# Editing a minibinder against Yarrowia YALI0B11308p

Target sequence (YALI0B11308p from Yarrowia, possibly a single domain): MAQTLTSIKDFLATCSRDDVESVTVKYSANDTKFKIRCPRMLYTLTVDDRTKADKIVQSLPSSIKIIKIGK

Starting binder (89 residues): NSSFKKFLRKMLRKRIKIIYKENKKLSKSQEKSIKVIEKIIKSNDHKEAFKKGIEIMEELIKKDKKEKKFLQKILDMLRLMRVAYLFEQ

The predicted pose of the binder on its target:
Amino acid sequence: MAQTLTSIKDFLATCSRDDVESVTVKYSANDTKFKIRCPRMLYTLTVDDRTKADKIVQSLPSSIKIIKIGK
Amino acid sequence: NSSFKKFLRKMLRKRIKIIYKENKKLSKSQEKSIKVIEKIIKSNDHKEAFKKGIEIMEELIKKDKKEKKFLQKILDMLRLMRVAYLFEQ
Repeated sequence: MAQTLTSIKDFLATCSRDDVESVTVKYSANDTKFKIRCPRMLYTLTVDDRTKADKIVQSLPSSIKIIKIGK
Repeated sequence: NSSFKKFLRKMLRKRIKIIYKENKKLSKSQEKSIKVIEKIIKSNDHKEAFKKGIEIMEELIKKDKKEKKFLQKILDMLRLMRVAYLFEQ
């Protein structure tokens, strides 16, 4: 199942879950998508601003598996 | 944004409750990490409070390898919360 996150607040809360398996960062021409994989759910935050996206990438937890695609 | 600041304080208080629930006895480093979190909660200047709290946590991790996984988890949380706070400015 998949769910769209619409705010950094919801992204922060979701990344704080104990059951997060990985975070995928997918770089595209017009946006960057942050996909939080949990056992049954995939949560996606879309960030249009590349500068904001880069700051989020730099702050992703080191304890979580991070997968980067594209660029 | 006062609503977002309330959210951050709520998350930080929840983390403290989890730490106490999961650990019957706390090491010196774990106690100091709680004090770092409490100082951020009490601050009116979250921008500076997160910056200073992160610096303290980075120093704690360098000095206490035994509690590295515990301290790293808190540091990761603070770093992500700081970025979220700055985006809400």

The site was largely helical. It included a nonpolar patch around the target's Ile8, Leu12, Cys15 and Ile56, along with Lys9, Lys52, Lys55 and a loop running from Pro61 to Ser63. The binder met it with helices 1 and 4.

All structures and binding effects described here were computed, not measured, and may be mistaken. Each mutant was compared with the reference, the best design up to that point, and headings give the edits made to the binder.

## Leucine 8 to phenylalanine and methionine 81 to phenylalanine

This mutant was inferior to the starting design by the score. The binder's Met81 had rested on the target's Leu12, which its Leu8 only grazed. Two rigid rings may have crowded that spot, but the mutant could not be placed with confidence.

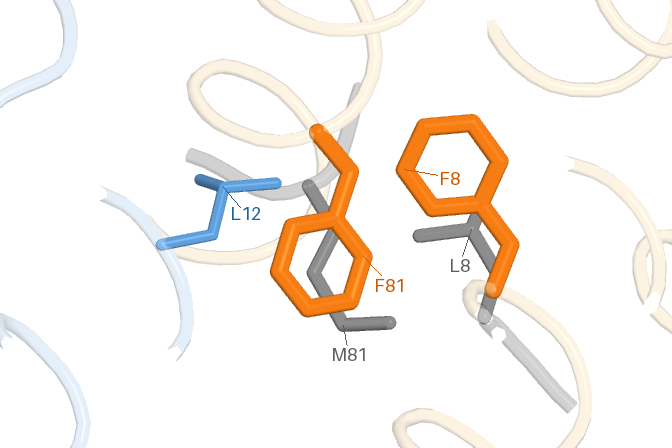
Binder leucine 8 and methionine 81, each changed to phenylalanine, are shown near target Leu12, with old side chains gray, new ones orange and target residues blue. Here and below, any dashes link polar atoms that lie close in one sampled model; the description keeps to bonds found in a majority of the models.

## Phenylalanine 7 to tyrosine and glutamate 88 to methionine

By the score, this pair was inferior. The binder's Phe7 had lain against the target's Lys9 and Ala13, and its Glu88 against target Ile8. One edit added a hydroxyl and the other removed a charge, but no reliable pose showed which mattered.

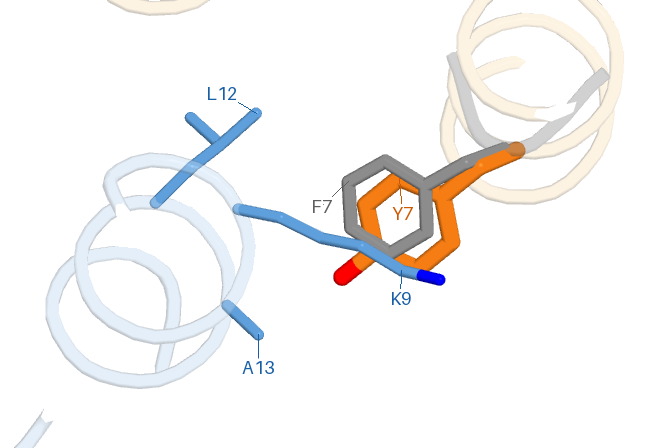
Binder phenylalanine 7 to tyrosine is shown with target Lys9, Leu12 and Ala13.

## Leucine 80 to alanine and phenylalanine 87 to leucine

The mutant was far inferior by the score. The binder's Leu80 had covered the target's Leu12, Cys15 and Ser59, and its Phe87 had met target Lys52 and Ile56. The new pose was uncertain, although alanine probably left much of the central patch uncovered.

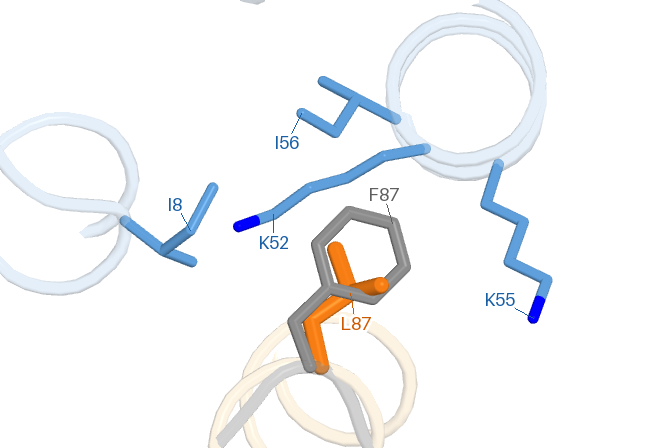
Binder phenylalanine 87 to leucine is shown with target Ile8, Lys52, Lys55 and Ile56.

## Valine 83 to leucine and glutamate 88 to tyrosine

These edits proved inferior by the score. The binder's Val83 had fitted against the target's Ile56 and Ser59, and its Glu88 against target Ile8. Both replacements were larger and may have fitted poorly, though no dependable complex emerged to show it.

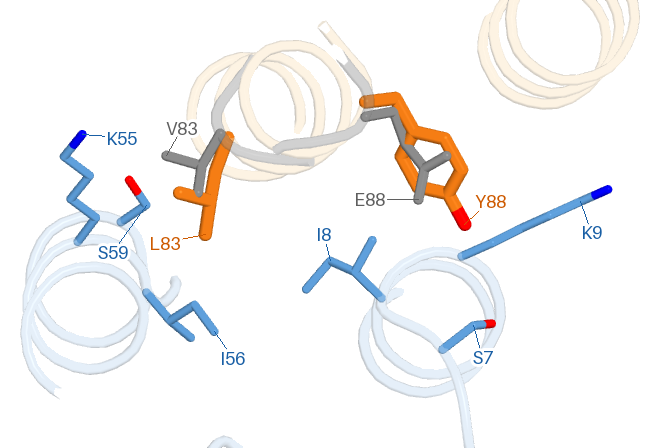
Binder valine 83 to leucine and glutamate 88 to tyrosine are shown with target residues including Ile8, Ile56 and Ser59.

## Methionine 11 to leucine and aspartate 76 to lysine

The score rated this mutant inferior, and its placement was unresolved. The binder's Met11 had contacted target Leu12, while its Asp76 had accepted hydrogen bonds from the target's Ser62 and Ser63, backbone included. A lysine side chain cannot accept such bonds, which plausibly contributed.

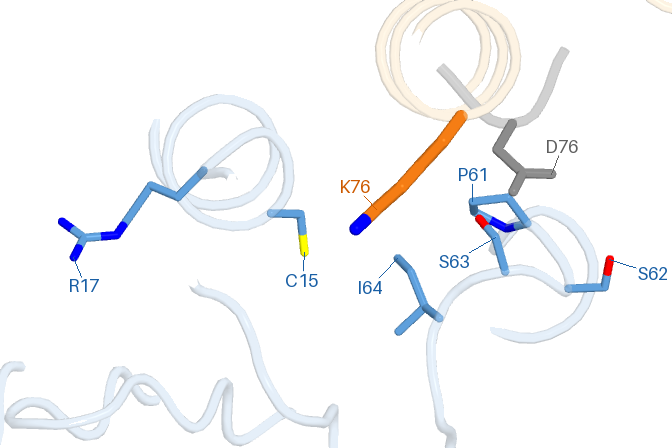
Binder aspartate 76 to lysine is shown with target residues including Pro61, Ser62 and Ser63.

## Isoleucine 18 to lysine and phenylalanine 87 to isoleucine

Far superior by the score, this mutant became the reference, and both edits were carried forward. The binder's Ile18 had made no lasting contact, whereas Lys18 formed a salt bridge with the target's Asp18. Binder Ile87 kept the ring's contacts with target Lys52 and Ile56. The binder's Asp76 also gained packing against target Ser62, and its Val83 against target Lys55. The charge pair was an attractive explanation, but neither edit was tested alone.

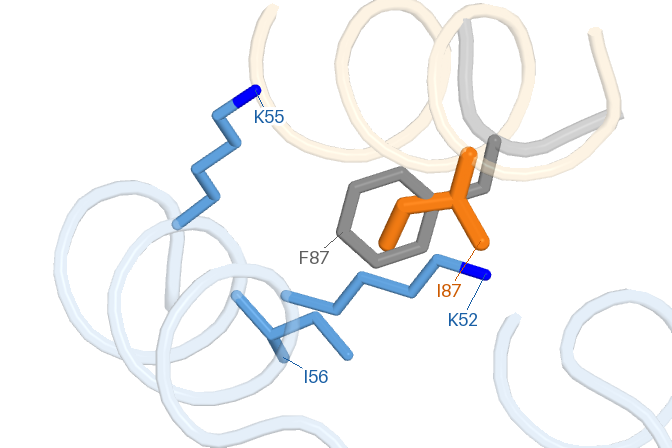
Binder phenylalanine 87 to isoleucine is shown with target Lys52, Lys55 and Ile56.

## Phenylalanine 4 to isoleucine and leucine 80 to histidine

This mutant was inferior to the new reference by the score. At binder position 4, isoleucine kept target Lys9 but lost Ile8. Binder His80 retained leucine's contacts with target Phe11, Leu12, Cys15 and Ser59, though a polar ring probably suited this mostly nonpolar surface less well. Some hydrogen bonds to the target's Ser62 and Ser63 also disappeared.

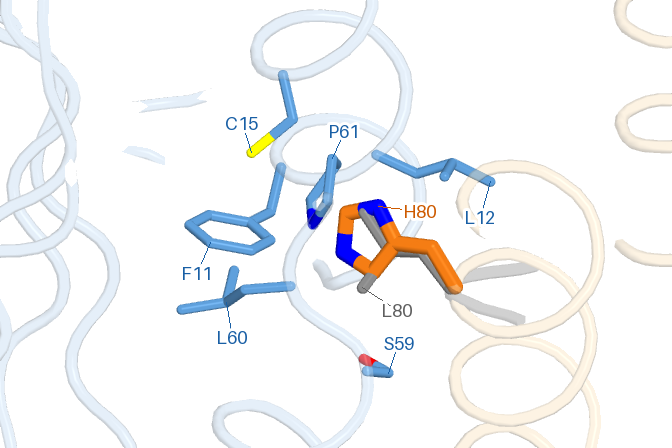
Binder leucine 80 to histidine is shown with target residues including Phe11, Leu12, Cys15 and Ser59.

## Aspartate 76 to glutamine and valine 83 to aspartate

The result was far inferior by the score, with no trustworthy pose. Glutamine replaced the short carboxylate that had held the target's serine loop. Aspartate put a charge where the binder's Val83 had lain against target Lys55, Ile56 and Ser59. Either could have been costly.

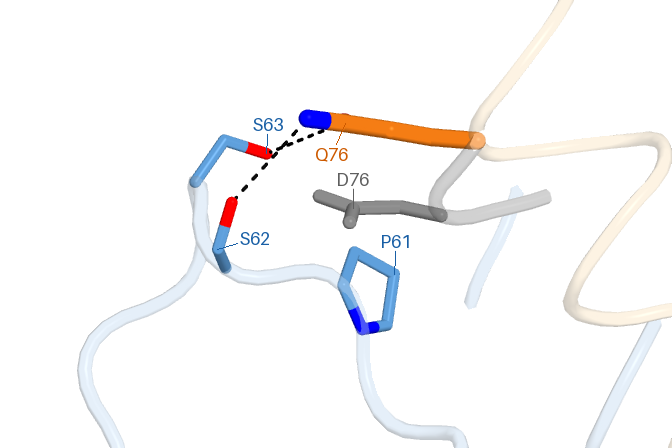
Binder aspartate 76 to glutamine is shown with target Pro61, Ser62 and Ser63.

## Phenylalanine 7 to leucine and lysine 18 to proline

By the score, this mutant was far inferior. Binder Leu7 kept the contacts with target Lys9 and Leu12 and added Ala13. Proline abolished the salt bridge from binder position 18 and may have distorted helix 1. The binder's Arg15 took over the pairing with target Asp18, but side-chain hydrogen bonds to target Ser62 were lost.

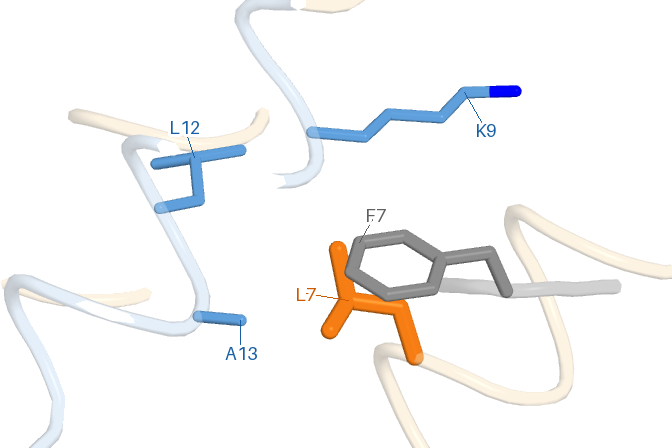
Binder phenylalanine 7 to leucine is shown with target Lys9, Leu12 and Ala13.

## Phenylalanine 4 to leucine and aspartate 76 to phenylalanine

This combination was far inferior by the score. Binder Leu4 touched target Lys9 but no longer Ile8. Binder Phe76 lay against the target's Cys15, Leu60, Pro61 and Ile64, yet gave up all of aspartate's hydrogen bonds. The extra nonpolar contact apparently did not repay these losses.

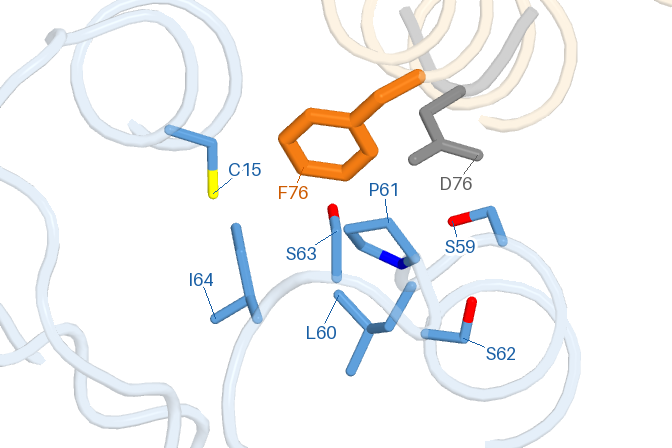
Binder aspartate 76 to phenylalanine is shown with target Cys15, Ile64 and the stretch from Ser59 to Ser63.

## Serine 3 to methionine and methionine 11 to valine

The score placed this mutant as far inferior. The binder's Ser3 had only brushed target Lys9, while its Met11 had reached target Leu12. Valine is shorter and less suited to helices, a possible cause that the uncertain pose left unconfirmed.

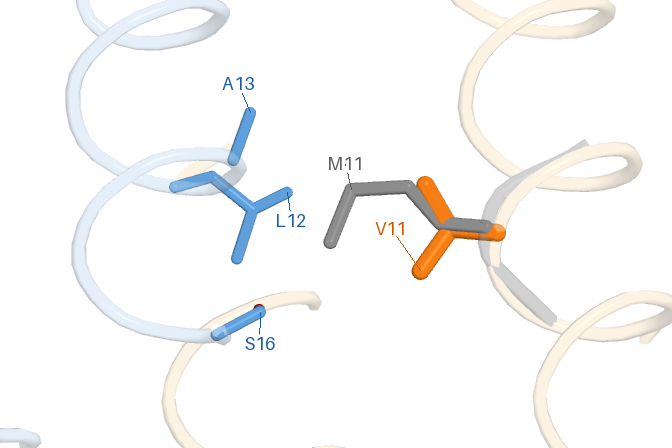
Binder methionine 11 to valine is shown with target Leu12, Ala13 and Ser16.

## Phenylalanine 7 to tyrosine and isoleucine 87 to valine

These conservative edits were far inferior by the score. Binder Tyr7 gained a hydrogen bond to the backbone of target Lys9 but lost contact with Leu12. Binder Val87, one carbon smaller than isoleucine, kept target Lys52 but lost Ile56. The nonpolar packing was probably worth more than the new bond.

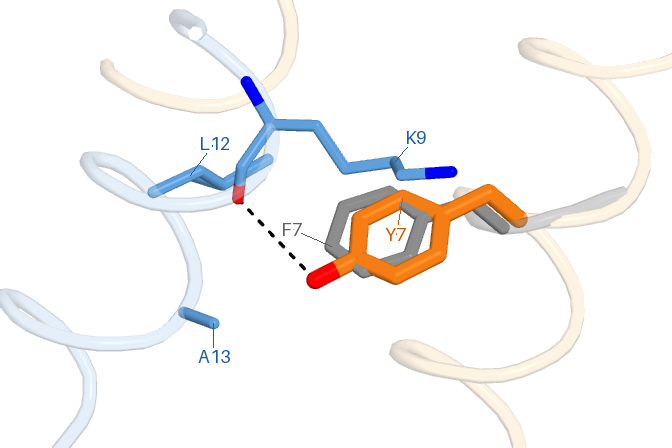
Binder phenylalanine 7 to tyrosine is shown with target Lys9, Leu12 and Ala13.

## Methionine 11 to arginine and alanine 84 to arginine

The double arginine mutant was far inferior by the score. The binder's Met11 and Ala84 had both contacted target Leu12, with Ala84 also meeting target Ile8. Neither arginine found a stable partner, and the binder adopted another pose, suggesting that this patch did not accommodate long, charged side chains.

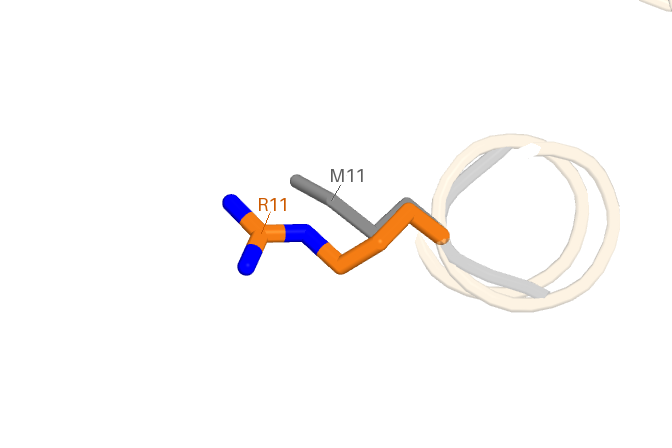
Binder methionine 11 to arginine is shown with the old binder overlaid on the new pose and no target residue near enough to draw.

## Lysine 17 to arginine and leucine 86 to glutamine

This mutant was roughly equivalent by the score, and the reference stayed. Binder position 17 made no persistent contact with either side chain. At position 86, leucine had made none and glutamine merely skimmed target Lys55, consistent with both positions being peripheral.

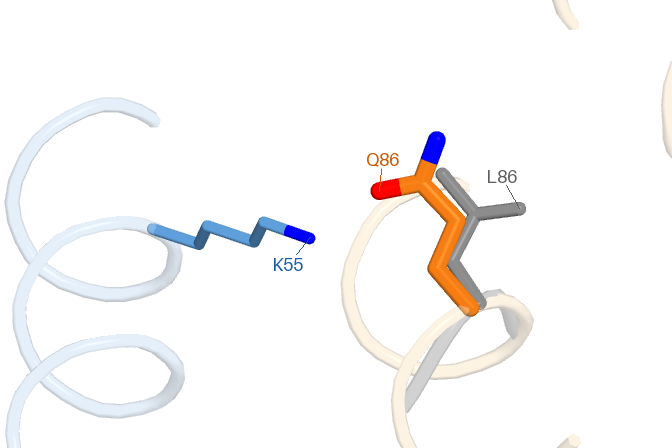
Binder leucine 86 to glutamine is shown with target Lys55.

## Aspartate 76 to asparagine and alanine 84 to lysine

By the score, the mutant was far inferior. The binder shifted pose, and its Asn76 left the serine loop for faint contacts with target Leu12, Ala13 and Ser16. Binder Lys84 lost alanine's contacts with target Ile8 and Leu12. Either the missing carboxylate or the bulky lysine could have driven the move.

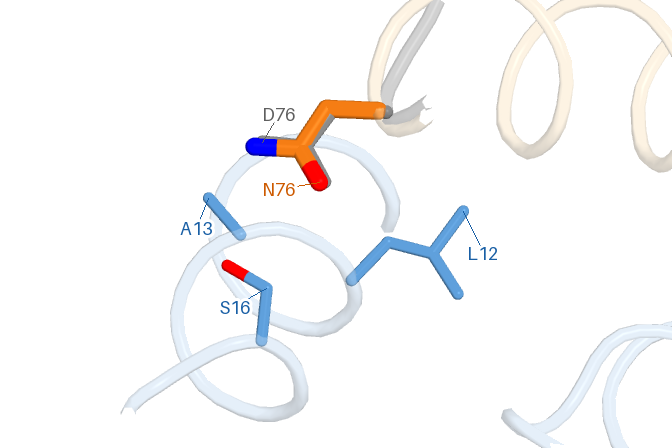
Binder aspartate 76 to asparagine is shown with target Leu12, Ala13 and Ser16, the old binder overlaid on the new pose.

## Glutamine 72 to methionine and alanine 84 to glycine

This mutant was superior by the score, and both edits entered the reference. Binder Met72 lost glutamine's hydrogen bond to target Ser62, and Gly84 only lightly touched target Ile8 and Leu12. The binder's Met11 moved from target Leu12 to Ala13, its Phe4 gained Leu12, and its Leu80 and Val83 lost target Ser59 and Ile56, respectively. Glycine may have let the helices settle differently, but the contacts did not explain the gain.

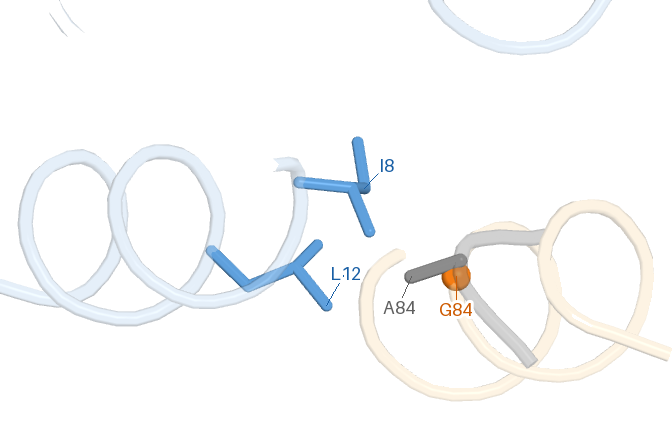
Binder alanine 84 to glycine is shown with target Ile8 and Leu12.

## Lysine 21 to arginine and histidine 46 to leucine

The score found this pair superior, and it became the reference. Neither binder position, 21 in helix 1 or 46 in helix 3, held a contact with the target before or after. The binder's Phe4 traded target Leu12 for Ile8, but the cause of the improvement remained unclear.

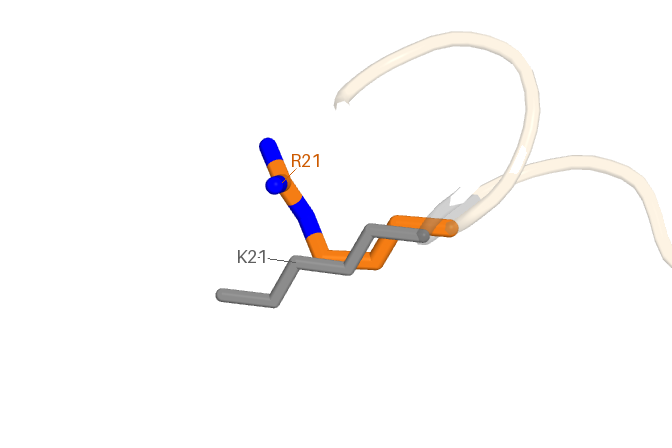
Binder lysine 21 to arginine is shown with no target residue near enough to draw.

## Leucine 80 to phenylalanine and glycine 84 to alanine

This mutant was far inferior by the score. Binder Phe80 added target Phe11, Ser59 and Leu60 to leucine's contacts, while the restored Ala84, like glycine, only grazed target Ile8 and Leu12. The binder's Asp76 lost its packing against target Ser62 and its hydrogen bond to the backbone of target Ser63. The added bulk may have nudged helix 4 away from the loop.

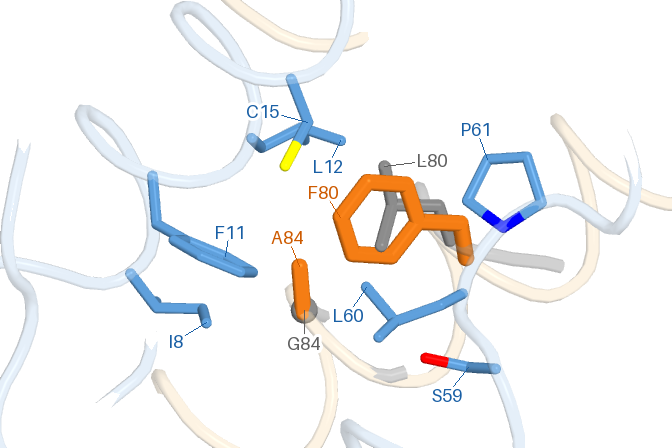
Binder leucine 80 to phenylalanine and glycine 84 to alanine are shown with target residues including Ile8, Phe11, Leu12 and Cys15.

## Phenylalanine 7 to leucine and glutamate 88 to isoleucine

The outcome was far inferior by the score. The binder's Phe7 had spanned target Lys9, Leu12 and Ala13, and its Glu88 had rested on target Ile8. With no credible pose, the effects of losing the ring and losing the charge could not be separated.

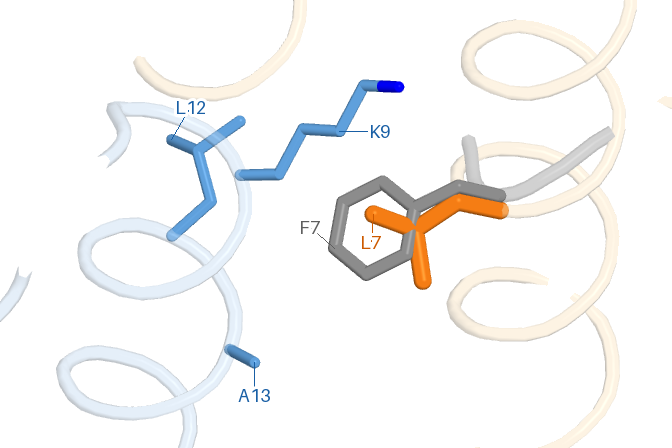
Binder phenylalanine 7 to leucine is shown with target Lys9, Leu12 and Ala13.

## The best design and the target's preferences

The best design carried Lys18, Arg21, Leu46, Met72, Gly84 and Ile87. It was far superior to the start by the score, with a confidently predicted interface.

Final binder: NSSFKKFLRKMLRKRIKKIYRENKKLSKSQEKSIKVIEKIIKSNDLKEAFKKGIEIMEELIKKDKKEKKFLMKILDMLRLMRVGYLIEQ

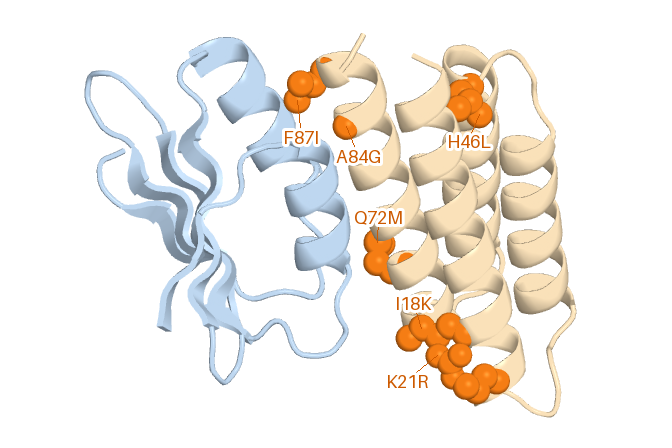
The final complex is shown with the target pale blue, the binder pale orange and side chains that differ from the start as orange spheres.

Because edits came in pairs, the preference at any single position remained an inference. The predictions favored a nonpolar face over the target's Ile8, Leu12 and Ala13, built from the binder's Phe4, Phe7, Met11, Leu80 and Met81. Beside it, they favored the branched Val83 against target Lys55 and Ser59, Ile87 against target Lys52 and Ile56, and a very small residue at binder position 84.

Among polar side chains, the predictions favored binder Asp76, hydrogen-bonded to the target's Ser62 and Ser63, and binder Lys18, paired with target Asp18. Binder Glu88, beside target Ile8, was never profitably replaced. They disfavored mutants that replaced Asp76, gave up the phenylalanines of helix 1, put proline into that helix, placed charges at binder positions 11, 83 or 84, or exchanged Leu80 for alanine or a ring.